# Nanobody design against competence damage-inducible protein A

This site on competence damage-inducible protein A from Lactobacillaceae poses a mixed chemical problem. Strands, a loop and neighbouring helices present polar backbone groups alongside aromatic, aliphatic and charged side chains. A binder has to cover the nonpolar surface while compensating the polar groups for the water they lose.

Target sequence: MDIPTLAKYLAKRKLTLTSAESLTSGTFQSQLAATPQASQIYPGGFITYATTAKTKLLGVPAALIAKYGVVSPEVAKSMAQQARKIAGTDFALAFTGVAGPDKLEGVMVGTVCIGLANPETTLAKTYYFPGEPESVMTQSCQAGIDLLVQYLQKY

Starting nanobody sequence: EVQLVESGGGVVQPGGSLRLSCAASGFTISNYLLYWYRQAAGIERELIASIAPDGGAAYVDSVKGRFTISRDNSENTMYLQMNSLRAEDTGLYYCTAIQAYTETIDSQPPRYWGQGTLVTVSS

Here is the predicted structure of the unmutated complex.
Amino acid sequence: MDIPTLAKYLAKRKLTLTSAESLTSGTFQSQLAATPQASQIYPGGFITYATTAKTKLLGVPAALIAKYGVVSPEVAKSMAQQARKIAGTDFALAFTGVAGPDKLEGVMVGTVCIGLANPETTLAKTYYFPGEPESVMTQSCQAGIDLLVQYLQKY
Amino acid sequence: EVQLVESGGGVVQPGGSLRLSCAASGFTISNYLLYWYRQAAGIERELIASIAPDGGAAYVDSVKGRFTISRDNSENTMYLQMNSLRAEDTGLYYCTAIQAYTETIDSQPPRYWGQGTLVTVSS
């Protein structure tokens, strides 16, 4: 499924979506905002590029980040949960990872954790995407859509 | 059942070396991101190294140049070669594995942890 199809699906069912984006730097939500359905489905979102922004803007517990690291399924889950809560949406996606050229000590470049918060549960998955920073970001956005679609059919 | 079992810990003098092993059973490590953490008494676990399915490795600055992470998919085992050991390297060393690439699941994929192996660096 692509962004235009996702936007039509959400609008038809009166569902809303936000995102909390670190490595993707707003790439996912900018694509969502460019759809004709944006005003119905997308109230806004979060770009939490820096570690401290995840706590300051989203309220991700600093202790959680210290315990598991900023690129972890646990932090991605918290980012999605907080984004959904603050934005008041039906769903939220979270993207935290290392695309390069910036590095994170101890974490392989290409490691991406994607969180999904839906009305009943919050989950995260970890991915390893090869390639240049732009390719890592593109693969991350598509993996986020694919993850959301697996759960959309329940609604 | 899924298990990760660390081994190779022990007592060593400063400047010495140890090789830790993390043997996996109940799953195949080939598609996993693998990590070493350590925990000093009274402190949270800290990440020290990771290794990707393709063998690429990353380290925190405090161990870079002294520690080498590796994997042997045929033995289903990850290793940590620790050289030039220091007193501050003392702690309980844990391995953990996270599946890279998960297509479907109705809940979060499990993060697997081992029991830990103790490393003591003392004169």
């Amino acid at each position: 499924m692509d962004i235009p199809t996702l936007a039509k699906y959400l609008a038809k069912r009166k569902l809303t979506l936000t995102s909390a984006e670190s490595l993707t730097s707003g790439t996912f939500q900018s694509q969502l905002a460019a759809t004709p359905q944006a005003s119905q489905i997308y109230p806004g979102g979060f770009i939490t590029y820096a570690t401290t922004a995840k706590t300051k803007l989203l309220g991700v517990p600093a202790a959680l980040i210290a315990k598991y690291g900023v690129v972890s399924p646990e932090v991605a889950k918290s980012m999605a949960q907080q984004a959904r809560k603050i934005a008041g949406t039906d769903f939220a996606l979270a993207f935290t990872g290392v695309a390069g050229p910036d590095k994170l000590e101890g974490v392989m470049v290409g490691t991406v954790c994607i969180g999904l918060a839906n009305p009943e549960t919050t989950l995260a998955k970890t991915y390893y995407f090869p390639g240049e920073p732009e390719s890592v970001m593109t693969q991350s956005c598509q993996a986020g859509i694919d993850l959301l679609v697996q759960y959309l059919q329940k609604y | 059942e899924v298990q990760l079992v660390e081994s190779g810990g022990g007592v060593v003098q400063p400047g010495g070396s140890l090789r830790l092993s993390c043997a996996a059973s109940g799953f195949t490590i080939s598609n996993y991101l693998l990590y070493w953490y350590r925990q000093a008494a009274g402190i949270e676990r800290e990440l020290i190294a990771s290794i990707a399915p393709d063998g690429g490795a990353a380290y925190v600055d405090s161990v870079k140049g002294r520690f080498t992470i590796s994997r042997d998919n045929s033995e289903n085992t990850m290793y940590l070669q620790m050289n030039s050991l220091r007193a501050e390297d003392t702690g309980l060393y844990y391995c953990t594995a996270i599946q890279a690439y998960t297509e479907t699941i109705d809940s979060q994929p499990p993060r697997y942890w081992g029991q830990g192996t103790l490393v003591t660096v003392s004169s």

Every structure and binding outcome here is computed, not measured. Residues are numbered sequentially along each chain, without an antibody numbering scheme. Each trial alters the best design so far, called the parent, and is compared with it.

Trial 1. Asp54→Ser in CDR2 is paired with Asp106→Ser in CDR3. Asp54 lies against target Tyr128 and hydrogen-bonds to it, while Asp106 only grazes target Tyr151. Should both changes be made, predicted recognition of the target deteriorates sharply. The variant cannot be placed reliably on the target. Losing the Tyr128 interaction is a plausible cause, but the two changes cannot be separated.

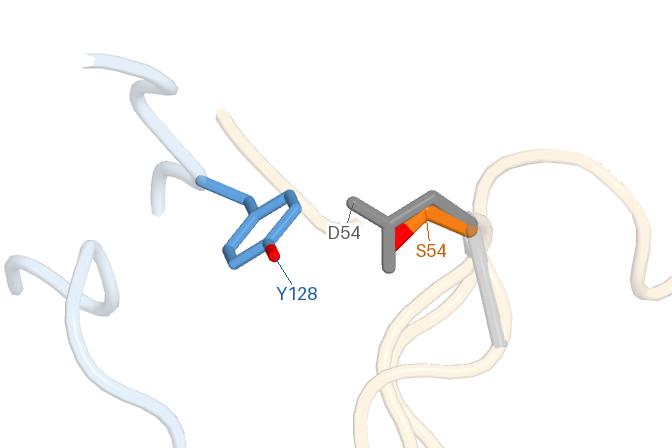
Asp54→Ser is overlaid on the parent's pose beside target Tyr128, with the old side chain gray, the new one orange and target residues blue. Throughout, dashed lines are the polar contacts of just the one model drawn; a bond that most other predictions lack is treated as absent in the text.

Trial 2. Ala58→Phe enlarges a CDR2 residue that rests against the target loop at Gly106, Val107 and Met108. Applied to the parent, the change strongly disfavors predicted binding. No dependable pose results. A methyl group probably fits beside this loop where an aromatic ring has no room.

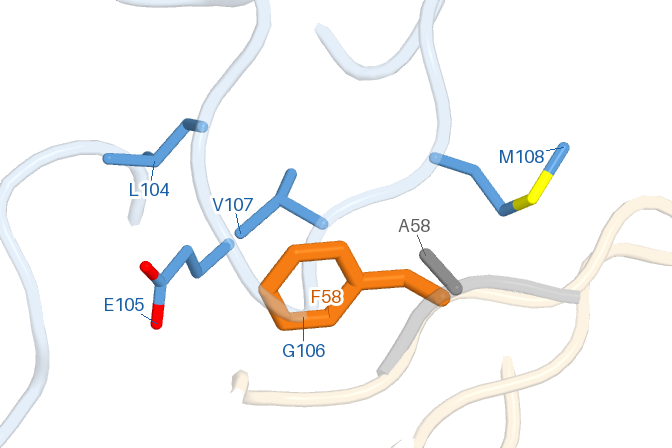
Ala58→Phe is overlaid on the parent's pose beside target Leu104 through Met108.

Trial 3. Leu33→Asp puts a charge in CDR1, where leucine lightly contacts target Thr111, Thr126 and Tyr127. Following the change, the modelled complex is much less stable. Its geometry is uncertain, but a carboxylate here may have to shed water without finding a compensating partner.

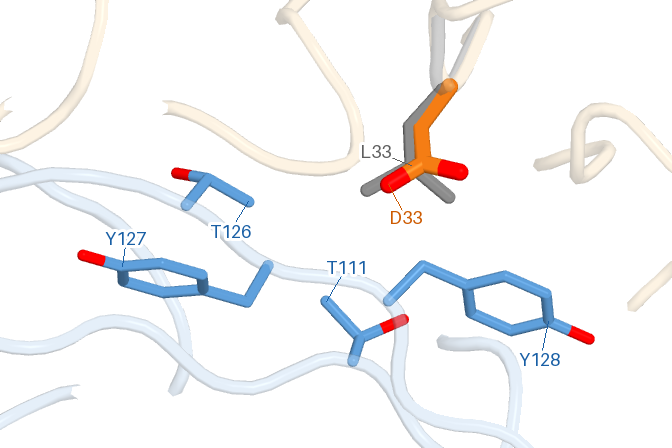
Leu33→Asp is overlaid on the parent's pose near target Thr111, Thr126, Tyr127 and Tyr128.

Trial 4. Pro53→Leu replaces a CDR2 proline that just reaches target Tyr128. According to the prediction, the variant binds far worse than the parent. It has no reliable pose, and so faint an original contact explains little. Proline may hold CDR2 in shape, or leucine may be too bulky.

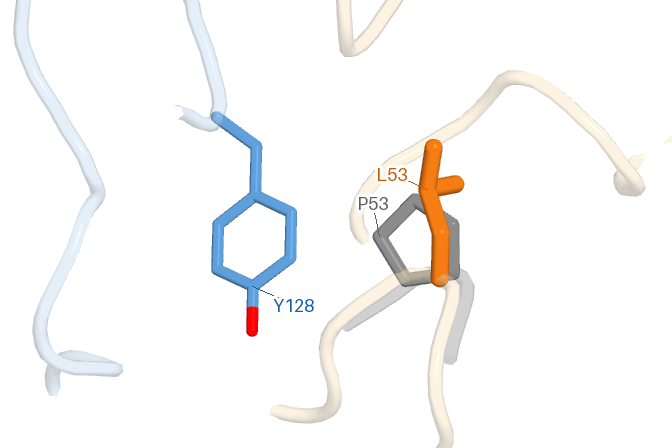
Pro53→Leu is overlaid on the parent's pose next to target Tyr128.

Trial 5. Ala100→Leu extends a CDR3 side chain that skims target Thr126 and Tyr128. The computed call is much better binding. Leu100 packs against target Thr126, Tyr127 and Tyr128, and binder Tyr101 gains a hydrogen bond to target Gln150. The larger nonpolar group likely fills space that alanine leaves open over the strand. This variant becomes the parent.

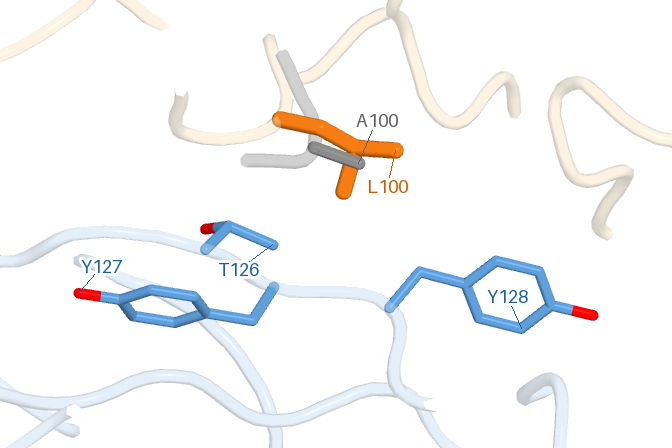
Ala100→Leu is shown with target Thr126, Tyr127 and Tyr128.

Trial 6. Ala58→Leu puts a branched aliphatic group where alanine meets target Gly106, Val107 and Met108. Should this change be made, recognition is expected to deteriorate severely. No trustworthy pose emerges. Since leucine and phenylalanine fare alike, the likely problem is bulk rather than aromatic character.

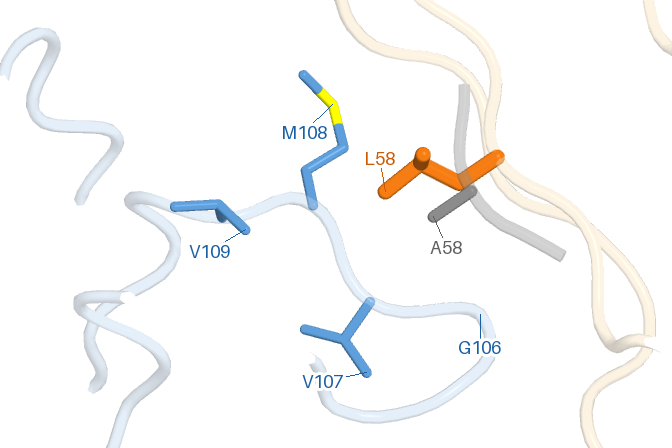
Ala58→Leu is shown with target Gly106, Val107, Met108 and Val109.

Trial 7. Gly56→Gln in CDR2 accompanies Ile98→Pro in CDR3. Gly56 brushes target Met108, and Ile98 sits against target Pro73 and Thr126. Applied to the parent, the pair heavily disfavors modelled binding. The binder's placement is unresolved. Proline removes a backbone NH and may distort the base of CDR3, while glutamine may not tolerate the backbone angles open to glycine. Either could be responsible.

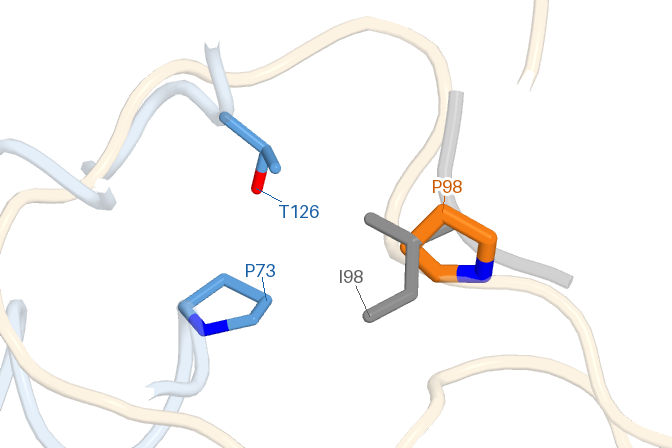
Ile98→Pro is overlaid on the parent's pose with target Pro73 and Thr126.

Trial 8. Asp54→Asn removes the charge, while roughly keeping the shape, of a residue resting on target Tyr128. Following the change, the complex is predicted to be less stable. Asn54 keeps only marginal contact with the tyrosine, suggesting that the carboxylate helps seat this part of CDR2.

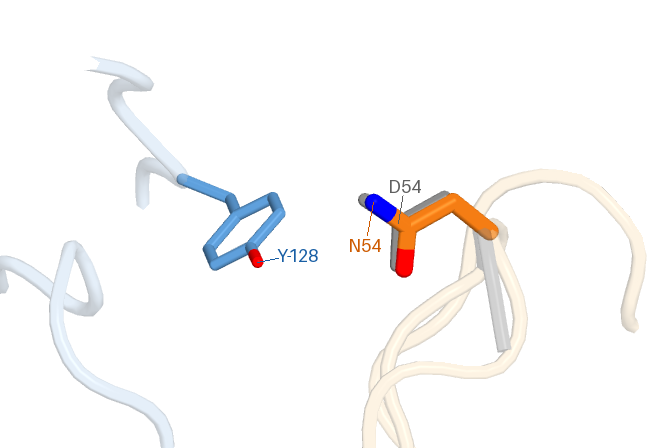
Asp54→Asn is shown beside target Tyr128.

Trial 9. Ala52→Phe adds a ring in CDR2, where alanine nestles against target Met108 and Tyr128. According to the prediction, this variant binds much worse than the parent. Phe52 keeps both partners and also reaches target Thr111, while binder Arg111 loses its packing against target Tyr68. The ring may wedge the surfaces out of alignment, so touching more residues need not mean fitting better.

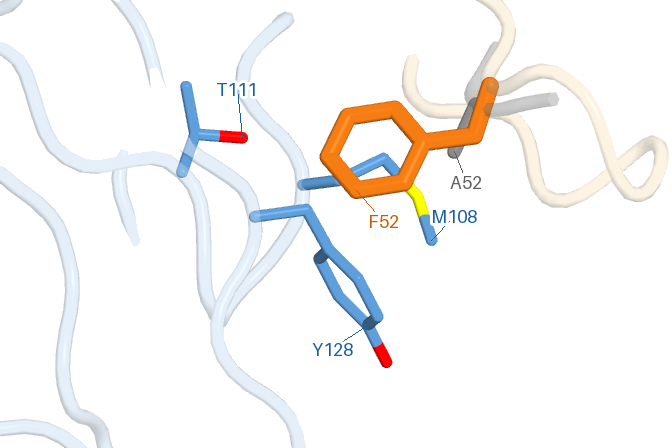
Ala52→Phe is shown among target Met108, Thr111 and Tyr128.

Trial 10. Asp54→Asn is combined with Gln108→Gly in CDR3. Asp54 rests on target Tyr128, and in this parent Gln108 packs against target Lys77 and hydrogen-bonds to it. The computed call is better binding, and both changes carry forward. Asn54 only grazes Tyr128, and Gly108 has no persistent target contact. However, the backbone of binder Thr104 gains hydrogen bonds to target Lys77 and the backbone of target Ala124. Binder Tyr101 gives up contacts with target Lys125 and Gln150 and bonds to the backbone of target Tyr128. Because Asn54 alone is unfavorable in trial 8, the gain points to glycine, which may let CDR3 settle along the strand.

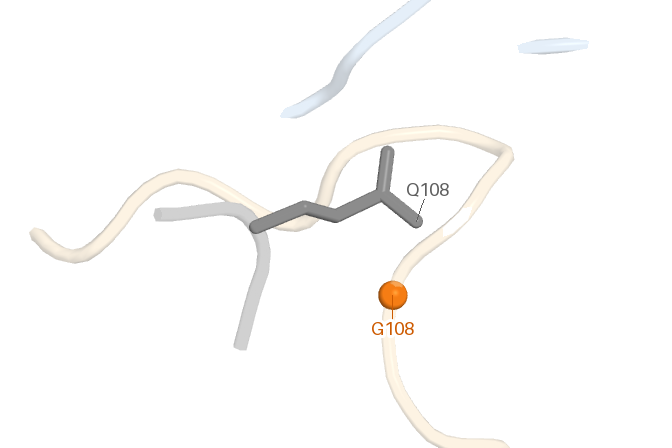
Gln108→Gly is shown with the earlier binder overlaid on the variant's pose.

Trial 11. Ile98→Phe swaps a branched side chain for an aromatic one against target Pro73 and Thr126. Should the swap be made, predicted recognition deteriorates greatly. Phe98 touches the same two residues. The backbone of binder Tyr101 gains a hydrogen bond to target Lys125, while binder Asp106 stops packing against target Thr122. These shifts hardly explain so large a loss, though the ring may displace CDR3.

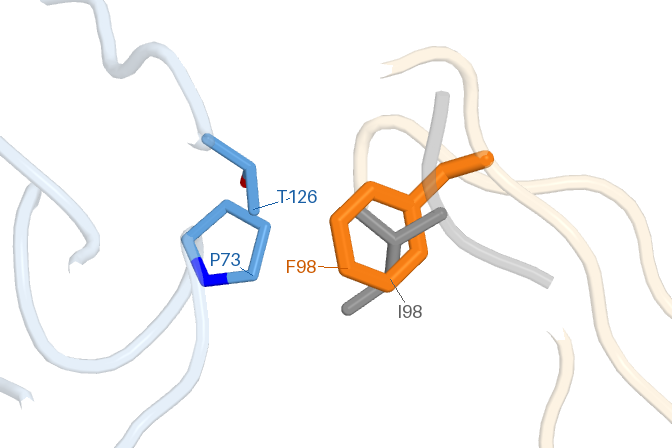
Ile98→Phe is shown with target Pro73 and Thr126.

Trial 12. Ile105→Met and Arg111→Gly both alter CDR3. Ile105 lightly contacts target Lys77, Thr121, Thr122, Leu123 and Tyr151. Arg111 lies against target Tyr68 and forms a salt bridge with target Glu74. Applied to the parent, the pair disfavors predicted binding. Met105 settles against Leu123, but Gly111 holds no lasting contact, and binder Thr104 loses its bond to Lys77. The missing salt bridge is a likely cost, although neither change is tested alone.

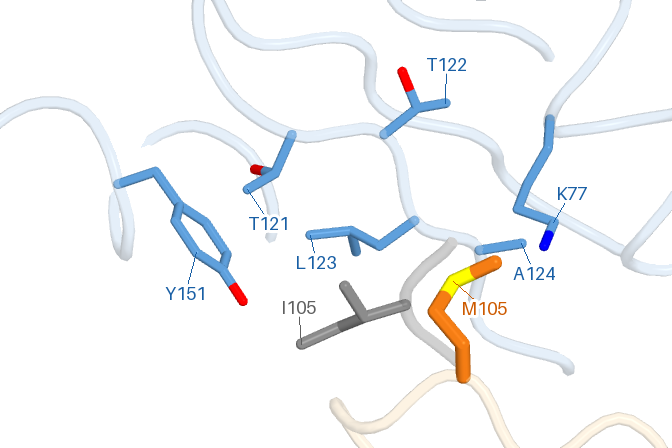
Ile105→Met is shown with target Lys77, Thr121 through Ala124, and Tyr151.

Trial 13. Thr102→Arg introduces a long, positive side chain where CDR3 skims target Ala124, Lys125 and Thr126. Following the change, the computed complex is less stable. Arg102 only brushes Ala124 and Lys125, and binder Asp106 loses its packing against target Thr122. Repulsion from Lys125 may contribute, as may the loss of threonine's preference for an extended backbone.

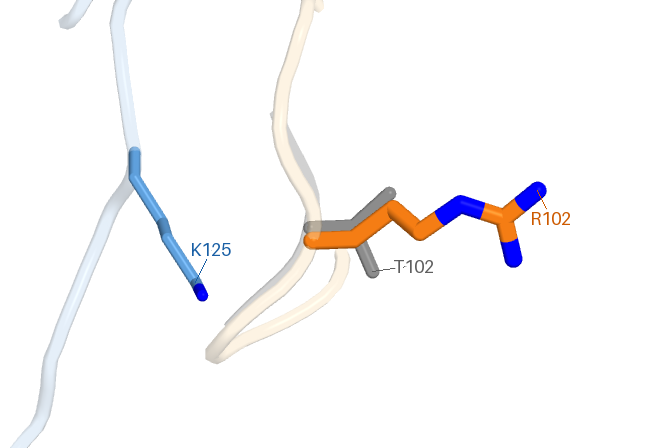
Thr102→Arg is shown beside target Lys125.

Trial 14. Asn54→Asp returns the carboxylate to CDR2, where asparagine makes glancing contact with target Tyr128. According to the prediction, the variant binds better than the parent, which it replaces. Asp54 again packs against the tyrosine. This agrees with trial 8: aspartate seems to seat better whether binder position 108 holds glutamine or glycine. A favorable pair of changes can therefore conceal an unfavorable member.

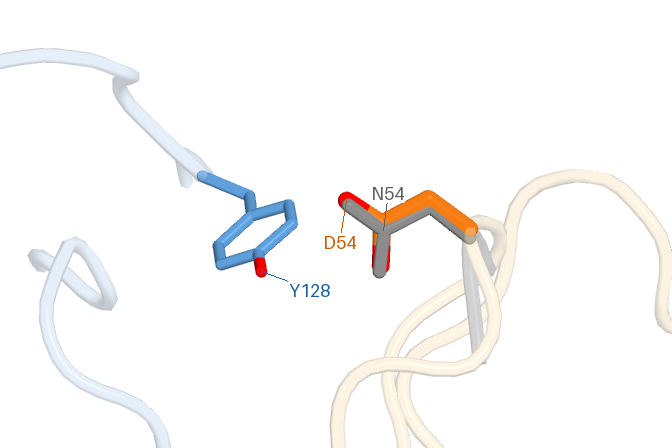
Asn54→Asp is shown beside target Tyr128.

Trial 15. Ala52→Leu and Tyr59→Val both alter CDR2. In this parent Ala52 rests on target Tyr128, and Tyr59 shares a backbone hydrogen bond with target Gly106. The computed call is worse binding. Leu52 contacts target Met108 and Tyr128, while Val59 loses the backbone bond. Binder Ser50 gains a backbone bond to Gly106, and binder Tyr101 regains its contacts with target Lys125 and Gln150. However, binder Asp54 and Leu100 no longer pack against Tyr128, nor binder Ala58 against target Val107. Crowding at position 52 would agree with trial 9, but Val59 may share the cost.

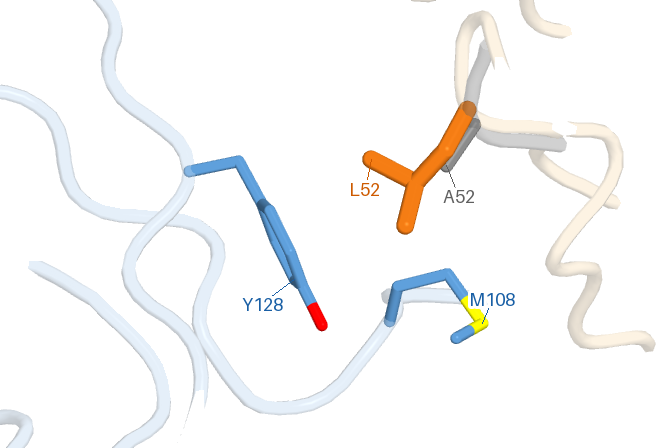
Ala52→Leu is shown with target Met108 and Tyr128.

Trial 16. Tyr101→Phe removes a hydroxyl from CDR3. The tyrosine pairs backbone to backbone with target Thr126, lies against target Tyr127 and hydrogen-bonds to the backbone of target Tyr128. Should the hydroxyl be removed, recognition is expected to deteriorate. Phe101 keeps the first two interactions and loses the third, which suggests that the hydroxyl's bond is worth keeping.

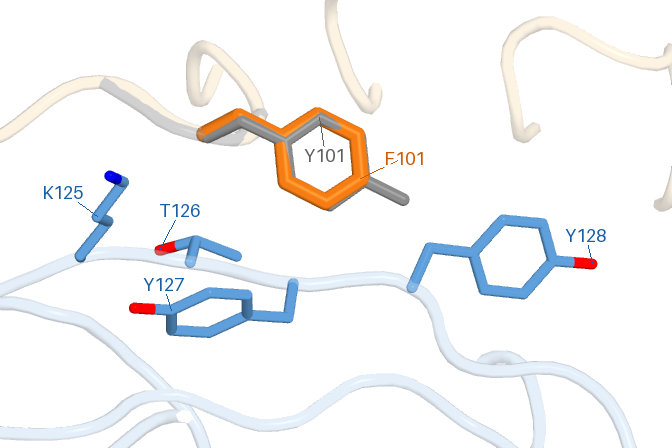
Tyr101→Phe is shown with target Lys125, Thr126, Tyr127 and Tyr128.

Trial 17. Ala57→Pro in CDR2 accompanies Asp106→Asn in CDR3. Ala57 grazes target Met108. Asp106 packs against target Thr122 and bonds to its backbone through both main chain and side chain. Applied to the parent, the pair strongly disfavors predicted binding. Pro57 still only grazes Met108. Asn106 keeps just the main-chain bond to Thr122 and adds a backbone bond to target Lys77, while binder Ile105 gains packing against target Thr121. A looser hold on Thr122 or proline strain in CDR2 could account for the loss.

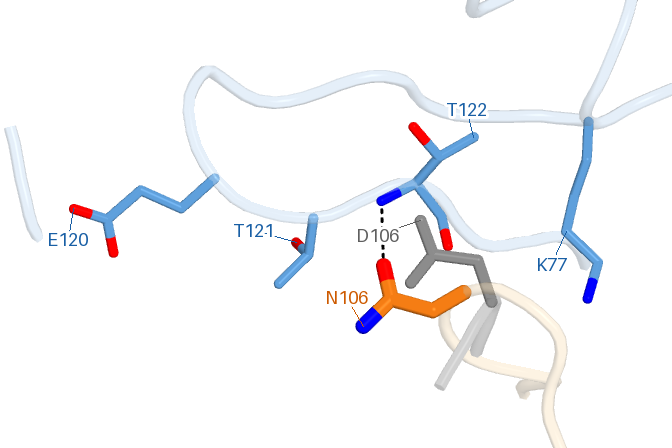
Asp106→Asn is shown with target Lys77, Glu120, Thr121 and Thr122.

The best design overall is the variant from trial 14, which differs from the start by Ala100→Leu and Gln108→Gly. Its predicted binding is far better than that of the start, and its interface is modelled with confidence.

Final nanobody sequence: EVQLVESGGGVVQPGGSLRLSCAASGFTISNYLLYWYRQAAGIERELIASIAPDGGAAYVDSVKGRFTISRDNSENTMYLQMNSLRAEDTGLYYCTAIQLYTETIDSGPPRYWGQGTLVTVSS

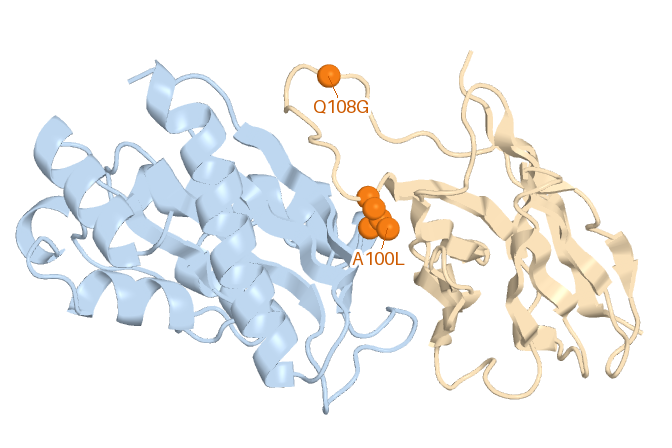
The whole final complex shows the target in pale blue and the binder in pale orange, with side chains that differ from the start as orange spheres.

The predictions favor a CDR3 that follows the target strand from Thr122 to Tyr128. Binder Tyr101, Thr104 and Asp106 pair with the backbones of target Thr126, Ala124 and Thr122, respectively. Around this pairing, the preferred binder residues are isoleucine at 98, leucine at 100 for nonpolar coverage, tyrosine at 101 for its ring and hydroxyl, and glycine at 108, probably for backbone freedom. Binder Arg111 supplies a positive partner for target Glu74.

In CDR2, the predictions favor small side chains at 52 and 58, proline at 53, and aspartate at 54 against target Tyr128. Binder Ser50 and Tyr59 hydrogen-bond to the backbone of target Gly106. The framework contributes too, with Tyr37 and Trp113 at target Tyr68, and Leu47, Val60 and Asp61 at target Glu105 and Gly106, though no trial varies these positions.

The binder changes to avoid, as modelled, are bulk at 52 or 58, aspartate at 33, leucine at 53, phenylalanine at 98 or 101, and arginine at 102. Prolines at 57 and 98 are suspect, but appear only in paired changes. Overall, the predictions favor small residues against the target's loop, and a snug nonpolar fit with satisfied hydrogen bonds along its strand.